The nanobody covered a surface made of an exposed loop and the neighbouring β-strands, where small hydrophobic side chains lie among charged ones. This surface belongs to a bacterial NIF system FeS cluster assembly protein containing a NifU N-terminal domain. Every structure here was computed, and every verdict on binding comes from a prediction of the interface rather than a measurement.

Target: MDLYTETILDHYQNPHHVGELVDHSVRVVEHNPVCGDKIQLDLIIKNGAVSDLAFVGDGCAISQAAMSLLTDEVKGKKISVLKKMVPAKIYDLLHVPISPGRVKCALLGYVALENALKSVKKK

Starting nanobody: EVQLLESGGGLVQAGDSLRLSCAASGRGVVGNVDGWFRQAPGKEREFVAAIKRLGDETYYADSVKGRFTISRDNAKNTVYLQMNSLKPEDTAIYYCAATNRGGKLLLYYAGGYNYWGQGTQVTVSS

Computed backbone of the complex, before any changes:
């Protein structure tokens, strides 16, 4: 049951943290080859935390709203905390059941975040 | 804060080409769409071209289709406007702009853009 809730529609029409960060520390691009959805995610990392982030995206309401909701959860958090996040968090943010055919759309932003955090070098 | 700076304007003859550049610098969010507008003497600022920062989607005013090309260098945070086959009617101050607002119709209106450069003069003599 892939229903548009008021929250999904709001975050699709009025996404949070949209744009590019001129001074980004990390940039990743993720693409769902089945439907063509795309997300570019920029992070600024300071003191082991995501001090700021922004994204640009092109895709369905579920993928774009999920990324928007996720940006609210990520901003200000320590990388160590964010690396423990599980995919089920995305379903909680969306508050709707995600059909098997929509899983890749729902998780596109989660994968982008995971890849962005992996690219942060630690020494 | 984000700053936009145009360059590449000048005086050319009809039929010539010019390439304008718009560089973004500073800190913070610059937007997800870049646009070019122009203002001729005695006229209102008008839309020229826009490009989404993700994907290949571009938009042009009818008066410039086939002659102007908007493009972007993501590594340099720079947007370009290649202007070929210039006409005296293309004489104007050219402004780059950026927006993080949604809505396809907003791309065509100056009021839909949050960030603006100071402009660069293009003069095309006959």
């Amino acid at each position: 049951m892939d229903l548009y809730t008021e929250t999904i529609l709001d975050h699709y029409q009025n996404p949070h943290h949209v744009g590019e960060l001129v001074d980004h520390s990390v940039r990743v691009v993720e693409h769902n080859p089945v439907c063509g959805d795309k997300i570019q995610l920029d992070l600024i990392i300071k003191n082991g935390a995501v001090s700021d982030l922004a994204f640009v995206g092109d895709g369905c309401a579920i993928s774009q709203a999920a990324m928007s909701l996720l940006t609210d959860e990520v901003k200000g958090k320590k990388i160590s905390v964010l690396k423990k996040m599980v995919p089920a968090k995305i379903y909680d943010l969306l508050h709707v059941p995600i059909s098997p055919g929509r899983v890749k759309c729902a998780l596109l932003g989660y994968v982008a975040l995971e890849n962005a955090l992996k690219s942060v070098k630690k020494k | 804060e984000v700053q936009l700076l145009e360059s590449g304007g000048g005086l050319v003859q009809a039929g010539d080409s010019l390439r304008l550049s718009c560089a973004a610098s500073g800190r913070g969010v610059v937007g997800n769409v870049d646009g070019w507008f122009r203002q001729a003497p005695g006229k209102e600022r008008e839309f020229v071209a826009a490009i989404k920062r993700l994907g290949d989607e571009t938009y042009y005013a009818d008066s410039v289709k086939g002659r102007f090309t908007i493009s972007r260098d993501n590594a340099k945070n720079t947007v370009y406007l290649q202007m070929n086959s210039l006409k005296p009617e293309d004489t104007a101050i050219y402004y780059c702009a950026a927006t993080n607002r949604g809505g396809k119709l907003l791309l065509y209106y100056a009021g839909g853009y949050n960030y603006w450069g100071q402009g660069t003069q293009v003069t095309v003599s006959s």

Numbering is sequential along each chain, without an antibody scheme, and residues are the binder's unless marked as the target's. At the start, CDR1 ran along the target loop, with G28 and V30 making backbone hydrogen bonds to target V22 and E20. R53 in CDR2 and R72 in the framework formed salt bridges with target E20, while L54 rested on the strands.

## Positions 30, 31 and 100

The first mutant, V30→R, G31→T and N100→R, was predicted to bind worse than the start. V30 had lain against target V22, while G31 and N100 only grazed the loop. The mutant could not be placed reliably, so no new contacts explained the loss, and the starting sequence remained the working design.

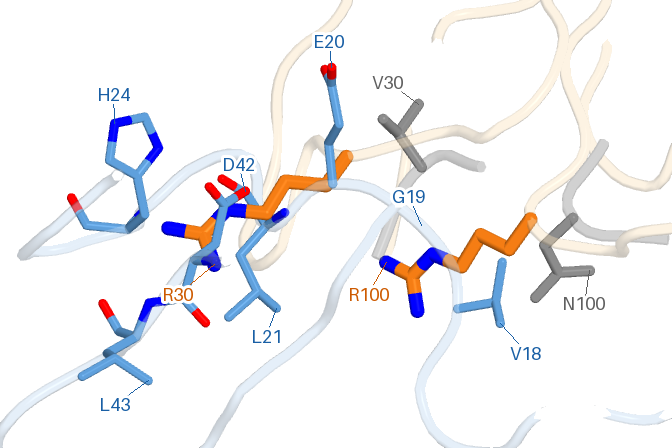
V30→R and N100→R are laid onto the earlier pose near target V18, E20 and L21, with old side chains gray, new ones orange and target residues blue. In every panel, a dashed line is a polar contact in that particular model; the text goes by what most predictions agree on, which may be fewer bonds.

## Positions 30, 104 and 105

With V30→R, K104→R and L105→E, the nanobody was predicted to bind better, and this became the working design. K104 had made no lasting contact, whereas R104 formed a salt bridge with target D37 and hydrogen-bonded to the backbone of target C35 and G36. Arginine's broad guanidinium group suits such multiple partners. Neither R30 nor E105 held the target steadily.

The pose also shifted. CDR1 gave up its hold on target V22 and D23, while N32 gained a hydrogen bond to the backbone of target G57, K52 paired with target D58, and R53 met target V56. The gain may have come from this whole rearrangement.

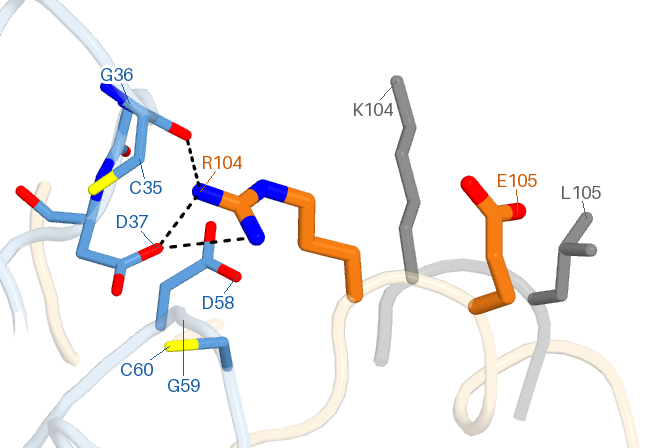
K104→R and L105→E are shown near target C35, G36 and D37, with the old binder laid onto the new pose.

## Positions 102, 103 and 104

Combining G102→Y, G103→K and R104→Y gave a mutant predicted to bind far worse, with no dependable pose. G102 had made a backbone hydrogen bond with target G59, and G103 had skimmed target D58. Larger residues may have hindered that close approach, and tyrosine could not replace the salt bridge of R104.

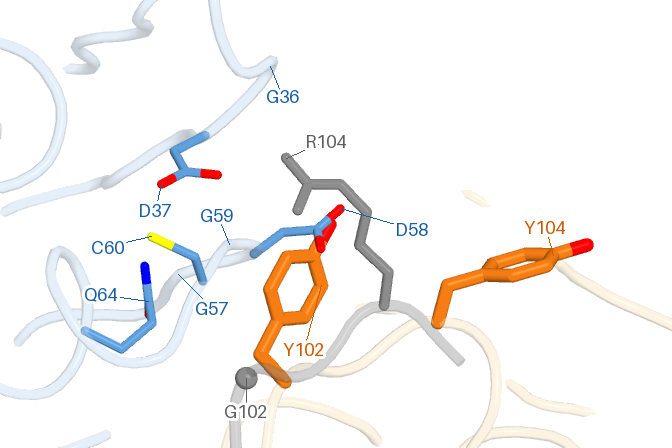
R104→Y and G102→Y are laid onto the earlier pose beside target D37, D58 and G59.

## Positions 29, 54 and 104

V29→L, L54→A and R104→G also left the nanobody predicted to bind far worse. V29 had been marginal, but L54 had covered target K38, Q40, V56 and G57, and R104 had paired with target D37. No reliable complex emerged, plausibly because two anchoring side chains were cut back at once.

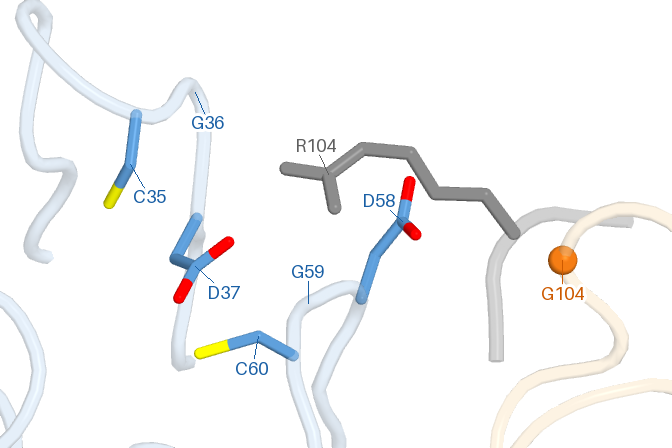
R104→G is laid onto the earlier pose near target C35, G36 and D37.

## Positions 29, 32 and 54

The mutant carrying V29→H, N32→Q and L54→Y was predicted to bind far worse and had no trustworthy pose. N32 had sat against target V56 while bonding to the backbone of target G57. Glutamine's extra methylene could have misplaced that amide, and tyrosine may have been too bulky for the neighbouring leucine site.

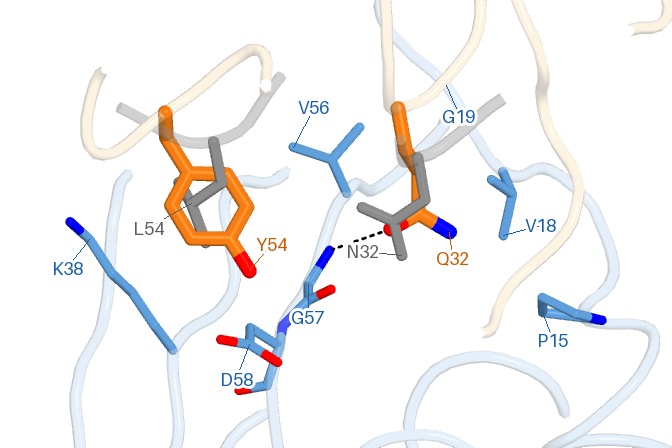
L54→Y and N32→Q are shown with target K38, V56 and G57.

## Positions 29 and 54

V29→R with L54→I was predicted to bind better, and both substitutions entered the working design. I54 kept the leucine's partners and added target I39, suggesting that a β-branched side chain fitted the strands more closely. R29, like the valine, only brushed the loop. Nearby, K52 settled against target D58, although E57 also came close to that like charge.

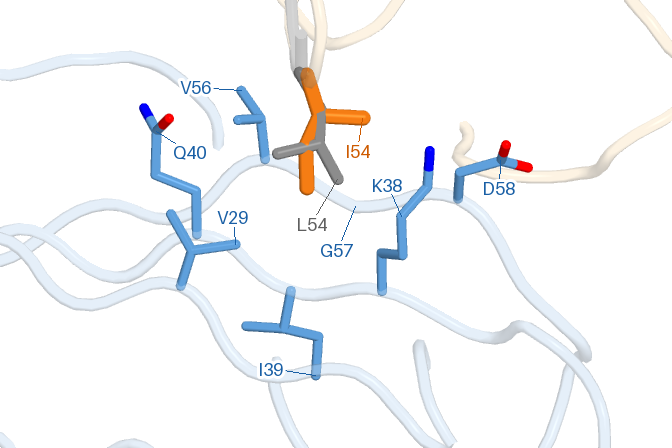
L54→I is shown against target K38, I39, Q40 and V56.

## Positions 29, 101 and 102

After R29→P, R101→L and G102→Y, the nanobody was predicted to bind far worse and could not be positioned with confidence. R101 had leaned on target Q13, and G102 had bonded to target G59. Tyrosine at 102 had now accompanied a lost pose twice, although proline could also have distorted CDR1.

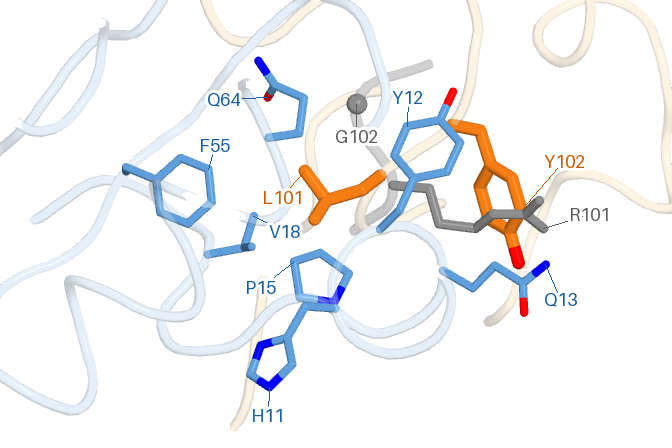
G102→Y and R101→L are laid onto the earlier pose near target Y12, Q13 and Q64.

## Positions 52 and 100

The pair K52→S and N100→L was predicted to bind far worse, leaving no credible pose. Serine was too short and lacked the charge to reproduce the salt bridge from K52 to target D58, a likely cost. The effect of leucine, where N100 had touched target P15 and V18, could not be separated.

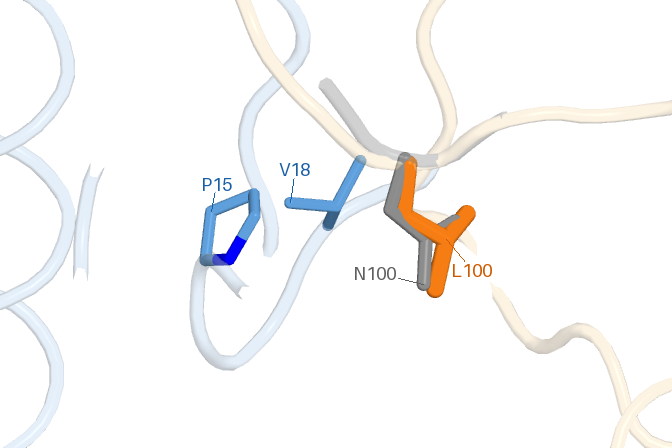
N100→L is laid onto the earlier pose beside target P15 and V18.

## Positions 30, 53 and 99

R30→V, R53→G and T99→V produced a nanobody predicted to bind far worse, again without a reliable placement. R30 had made only glancing contact and T99 nothing steady. The clearest loss was the side chain of R53, which had paired with target E20, though this did not show that its charge was essential.

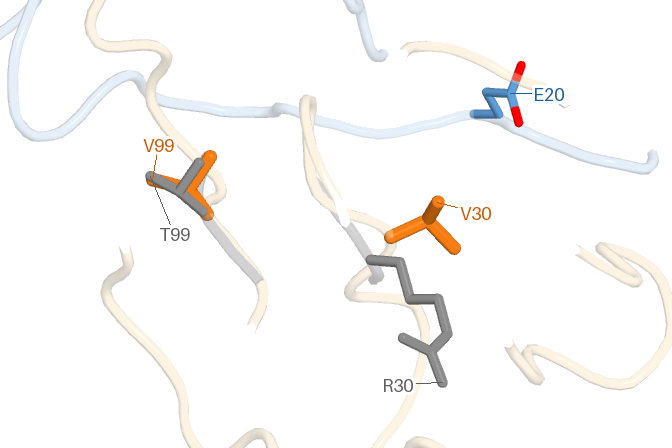
R30→V and T99→V are laid onto the earlier pose, with target E20 drawn.

## Positions 30 and 31

Together, R30→V and G31→P were predicted to bind far worse, and the pose became uncertain. Both original residues had merely skimmed the target around V18, so lost contacts explained little. Proline may have forbidden a backbone shape that glycine allowed, but the return to valine was also shared with the previous mutant.

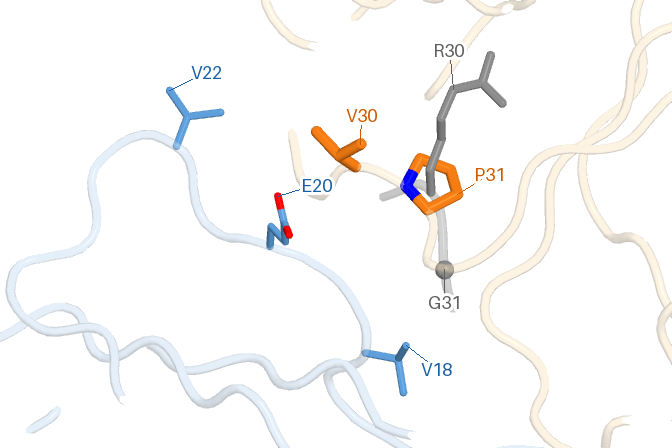
R30→V and G31→P are shown near target V18, E20 and V22.

## Positions 31 and 54

With G31→L and I54→M, the design was predicted to bind far worse, and no convincing complex formed. Leucine added bulk where glycine had passed close to target V18 and V56. Methionine put a long, flexible chain where compact isoleucine had covered the strands. Either could have upset the fit.

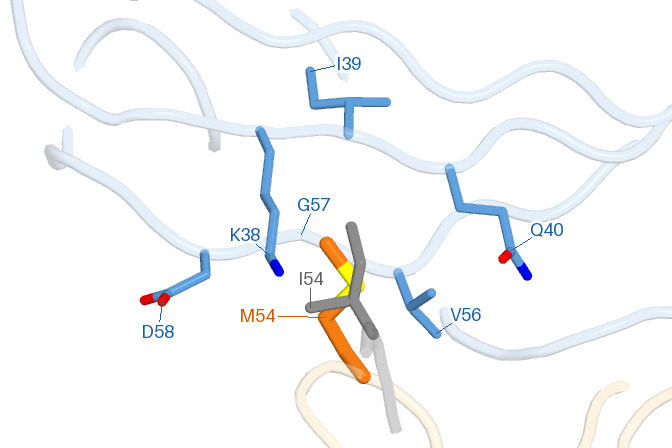
I54→M is shown with target K38, I39, Q40 and V56.

## Positions 53, 100 and 109

R53→V, N100→R and Y109→A yielded a mutant predicted to bind better, which became the working design. V53 traded the salt bridge with target E20 for packing against target E20 and V56, so a charge was dispensable there. R100 touched target P15 and V18, as the asparagine had, and position 109 made no steady contact in either form. In this model R29 also lay on target G19 and L21 and formed a salt bridge with target D52. No one substitution could be credited.

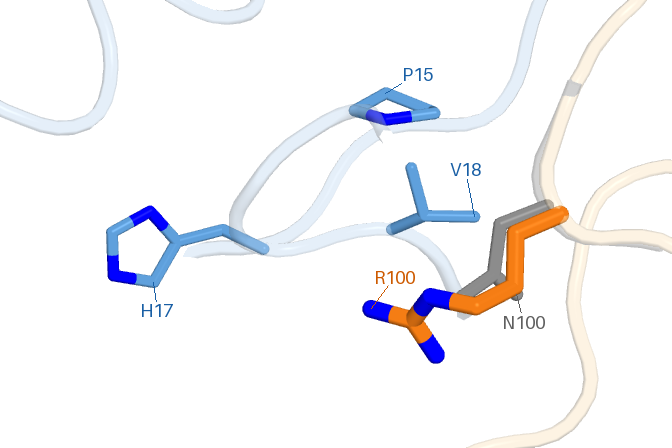
N100→R is shown beside target P15, H17 and V18.

## Positions 29, 100 and 102

The aromatic set R29→W, R100→Y and G102→H was predicted to bind worse. W29 lay on target V18 and G19 but lost the salt bridge to target D52. Y100 added target N14 to its contacts, and H102 met target Y12 and Q64. The pose shifted, letting R27 pair with target D23 and D52, while N32 left target V56 and N74 lost a hydrogen bond to target E20. The new contacts apparently did not repay those losses.

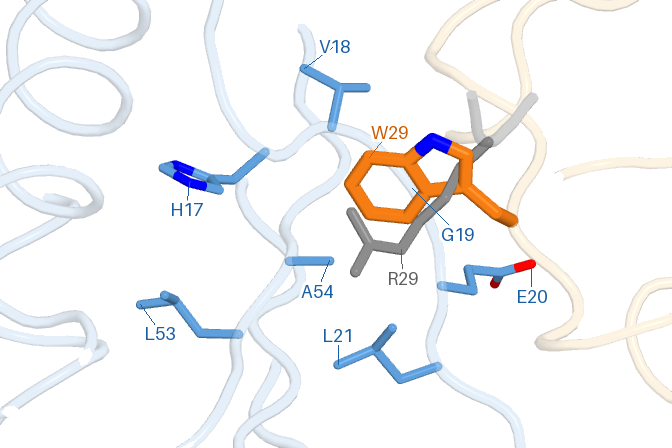
R29→W is shown near target V18, G19 and L21.

## Positions 29, 31 and 54

R29→V, G31→T and I54→L made a mutant that was predicted to bind worse. V29 had no lasting contact in place of arginine's packing and salt bridge, L54 no longer reached target I39, and T31 only grazed the surface. R30 gained contact with target G19, but K52 stopped packing against target D58. This supported R29 and I54 as a pair, with the threonine as a confounder.

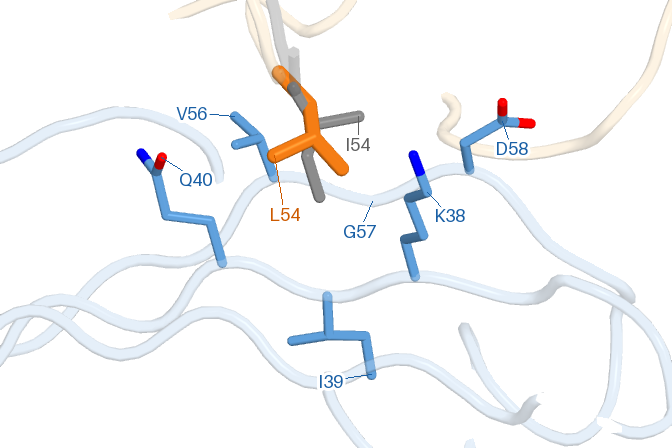
I54→L is shown against target K38, I39, Q40 and V56.

## Positions 32, 53 and 57

N32→Y, V53→N and E57→K left the nanobody predicted to bind far worse, with no dependable pose. Lysine should have eased the repulsion between E57 and target D58. However, N32 and V53 had both rested on target V56, and a bulky ring and a polar amide may have spoiled that packing.

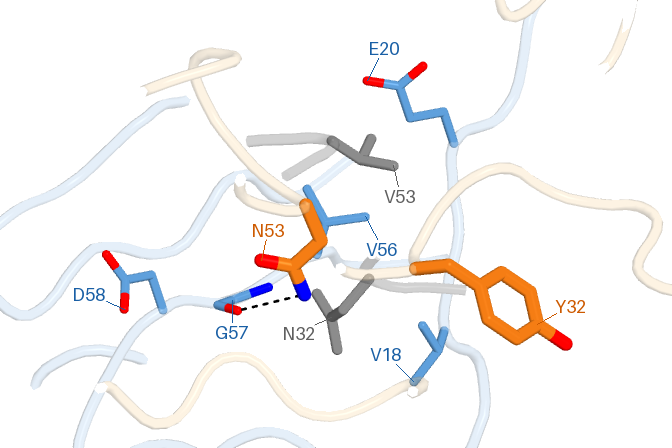
V53→N and N32→Y are shown near target E20, V56 and G57.

## The resulting design

The best design overall was the one made by R53→V, N100→R and Y109→A, which also carried V29→R, V30→R, L54→I, K104→R and L105→E. It was predicted to bind far better than the start, with moderate confidence in the modelled interface.

Final nanobody: EVQLLESGGGLVQAGDSLRLSCAASGRGRRGNVDGWFRQAPGKEREFVAAIKVIGDETYYADSVKGRFTISRDNAKNTVYLQMNSLKPEDTAIYYCAATRRGGRELLYAAGGYNYWGQGTQVTVSS

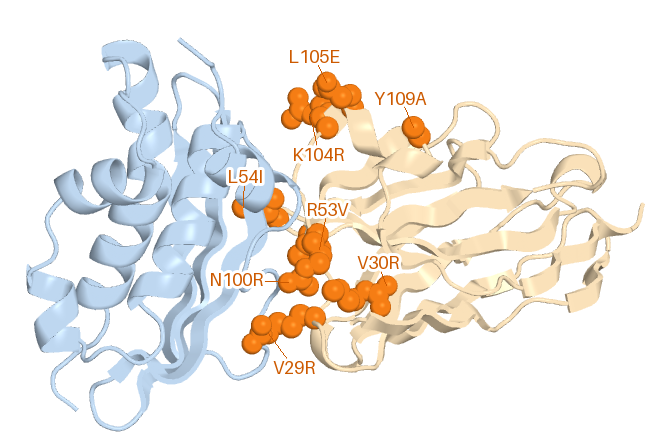
The whole final complex shows the target in pale blue and the binder in pale orange, with side chains that differ from the start as orange spheres.

## What this target wants

The predictions favored compact hydrophobic residues over the target strands: isoleucine at 54 across target K38 to Q40, V56 and G57, and valine at 53 against target E20 and V56. Beside them, they favored keeping N32, whose short amide bonded to the backbone of target G57.

Around this centre, they favored basic side chains facing target acids. R29 paired with target D52, and K52 with target D58, which was also R104's partner in the final model. Framework R72 and N74 held target E20, while R100 and R101 lay against target P15 and V18, and target Y12 and Q13, respectively.

The predictions disfavored mutants that replaced glycine at 31 or 102, enlarged N32, put alanine, methionine or tyrosine at 54, or removed the charge at 52 or 104. Because every substitution came with others, these preferences remain inferences from combinations.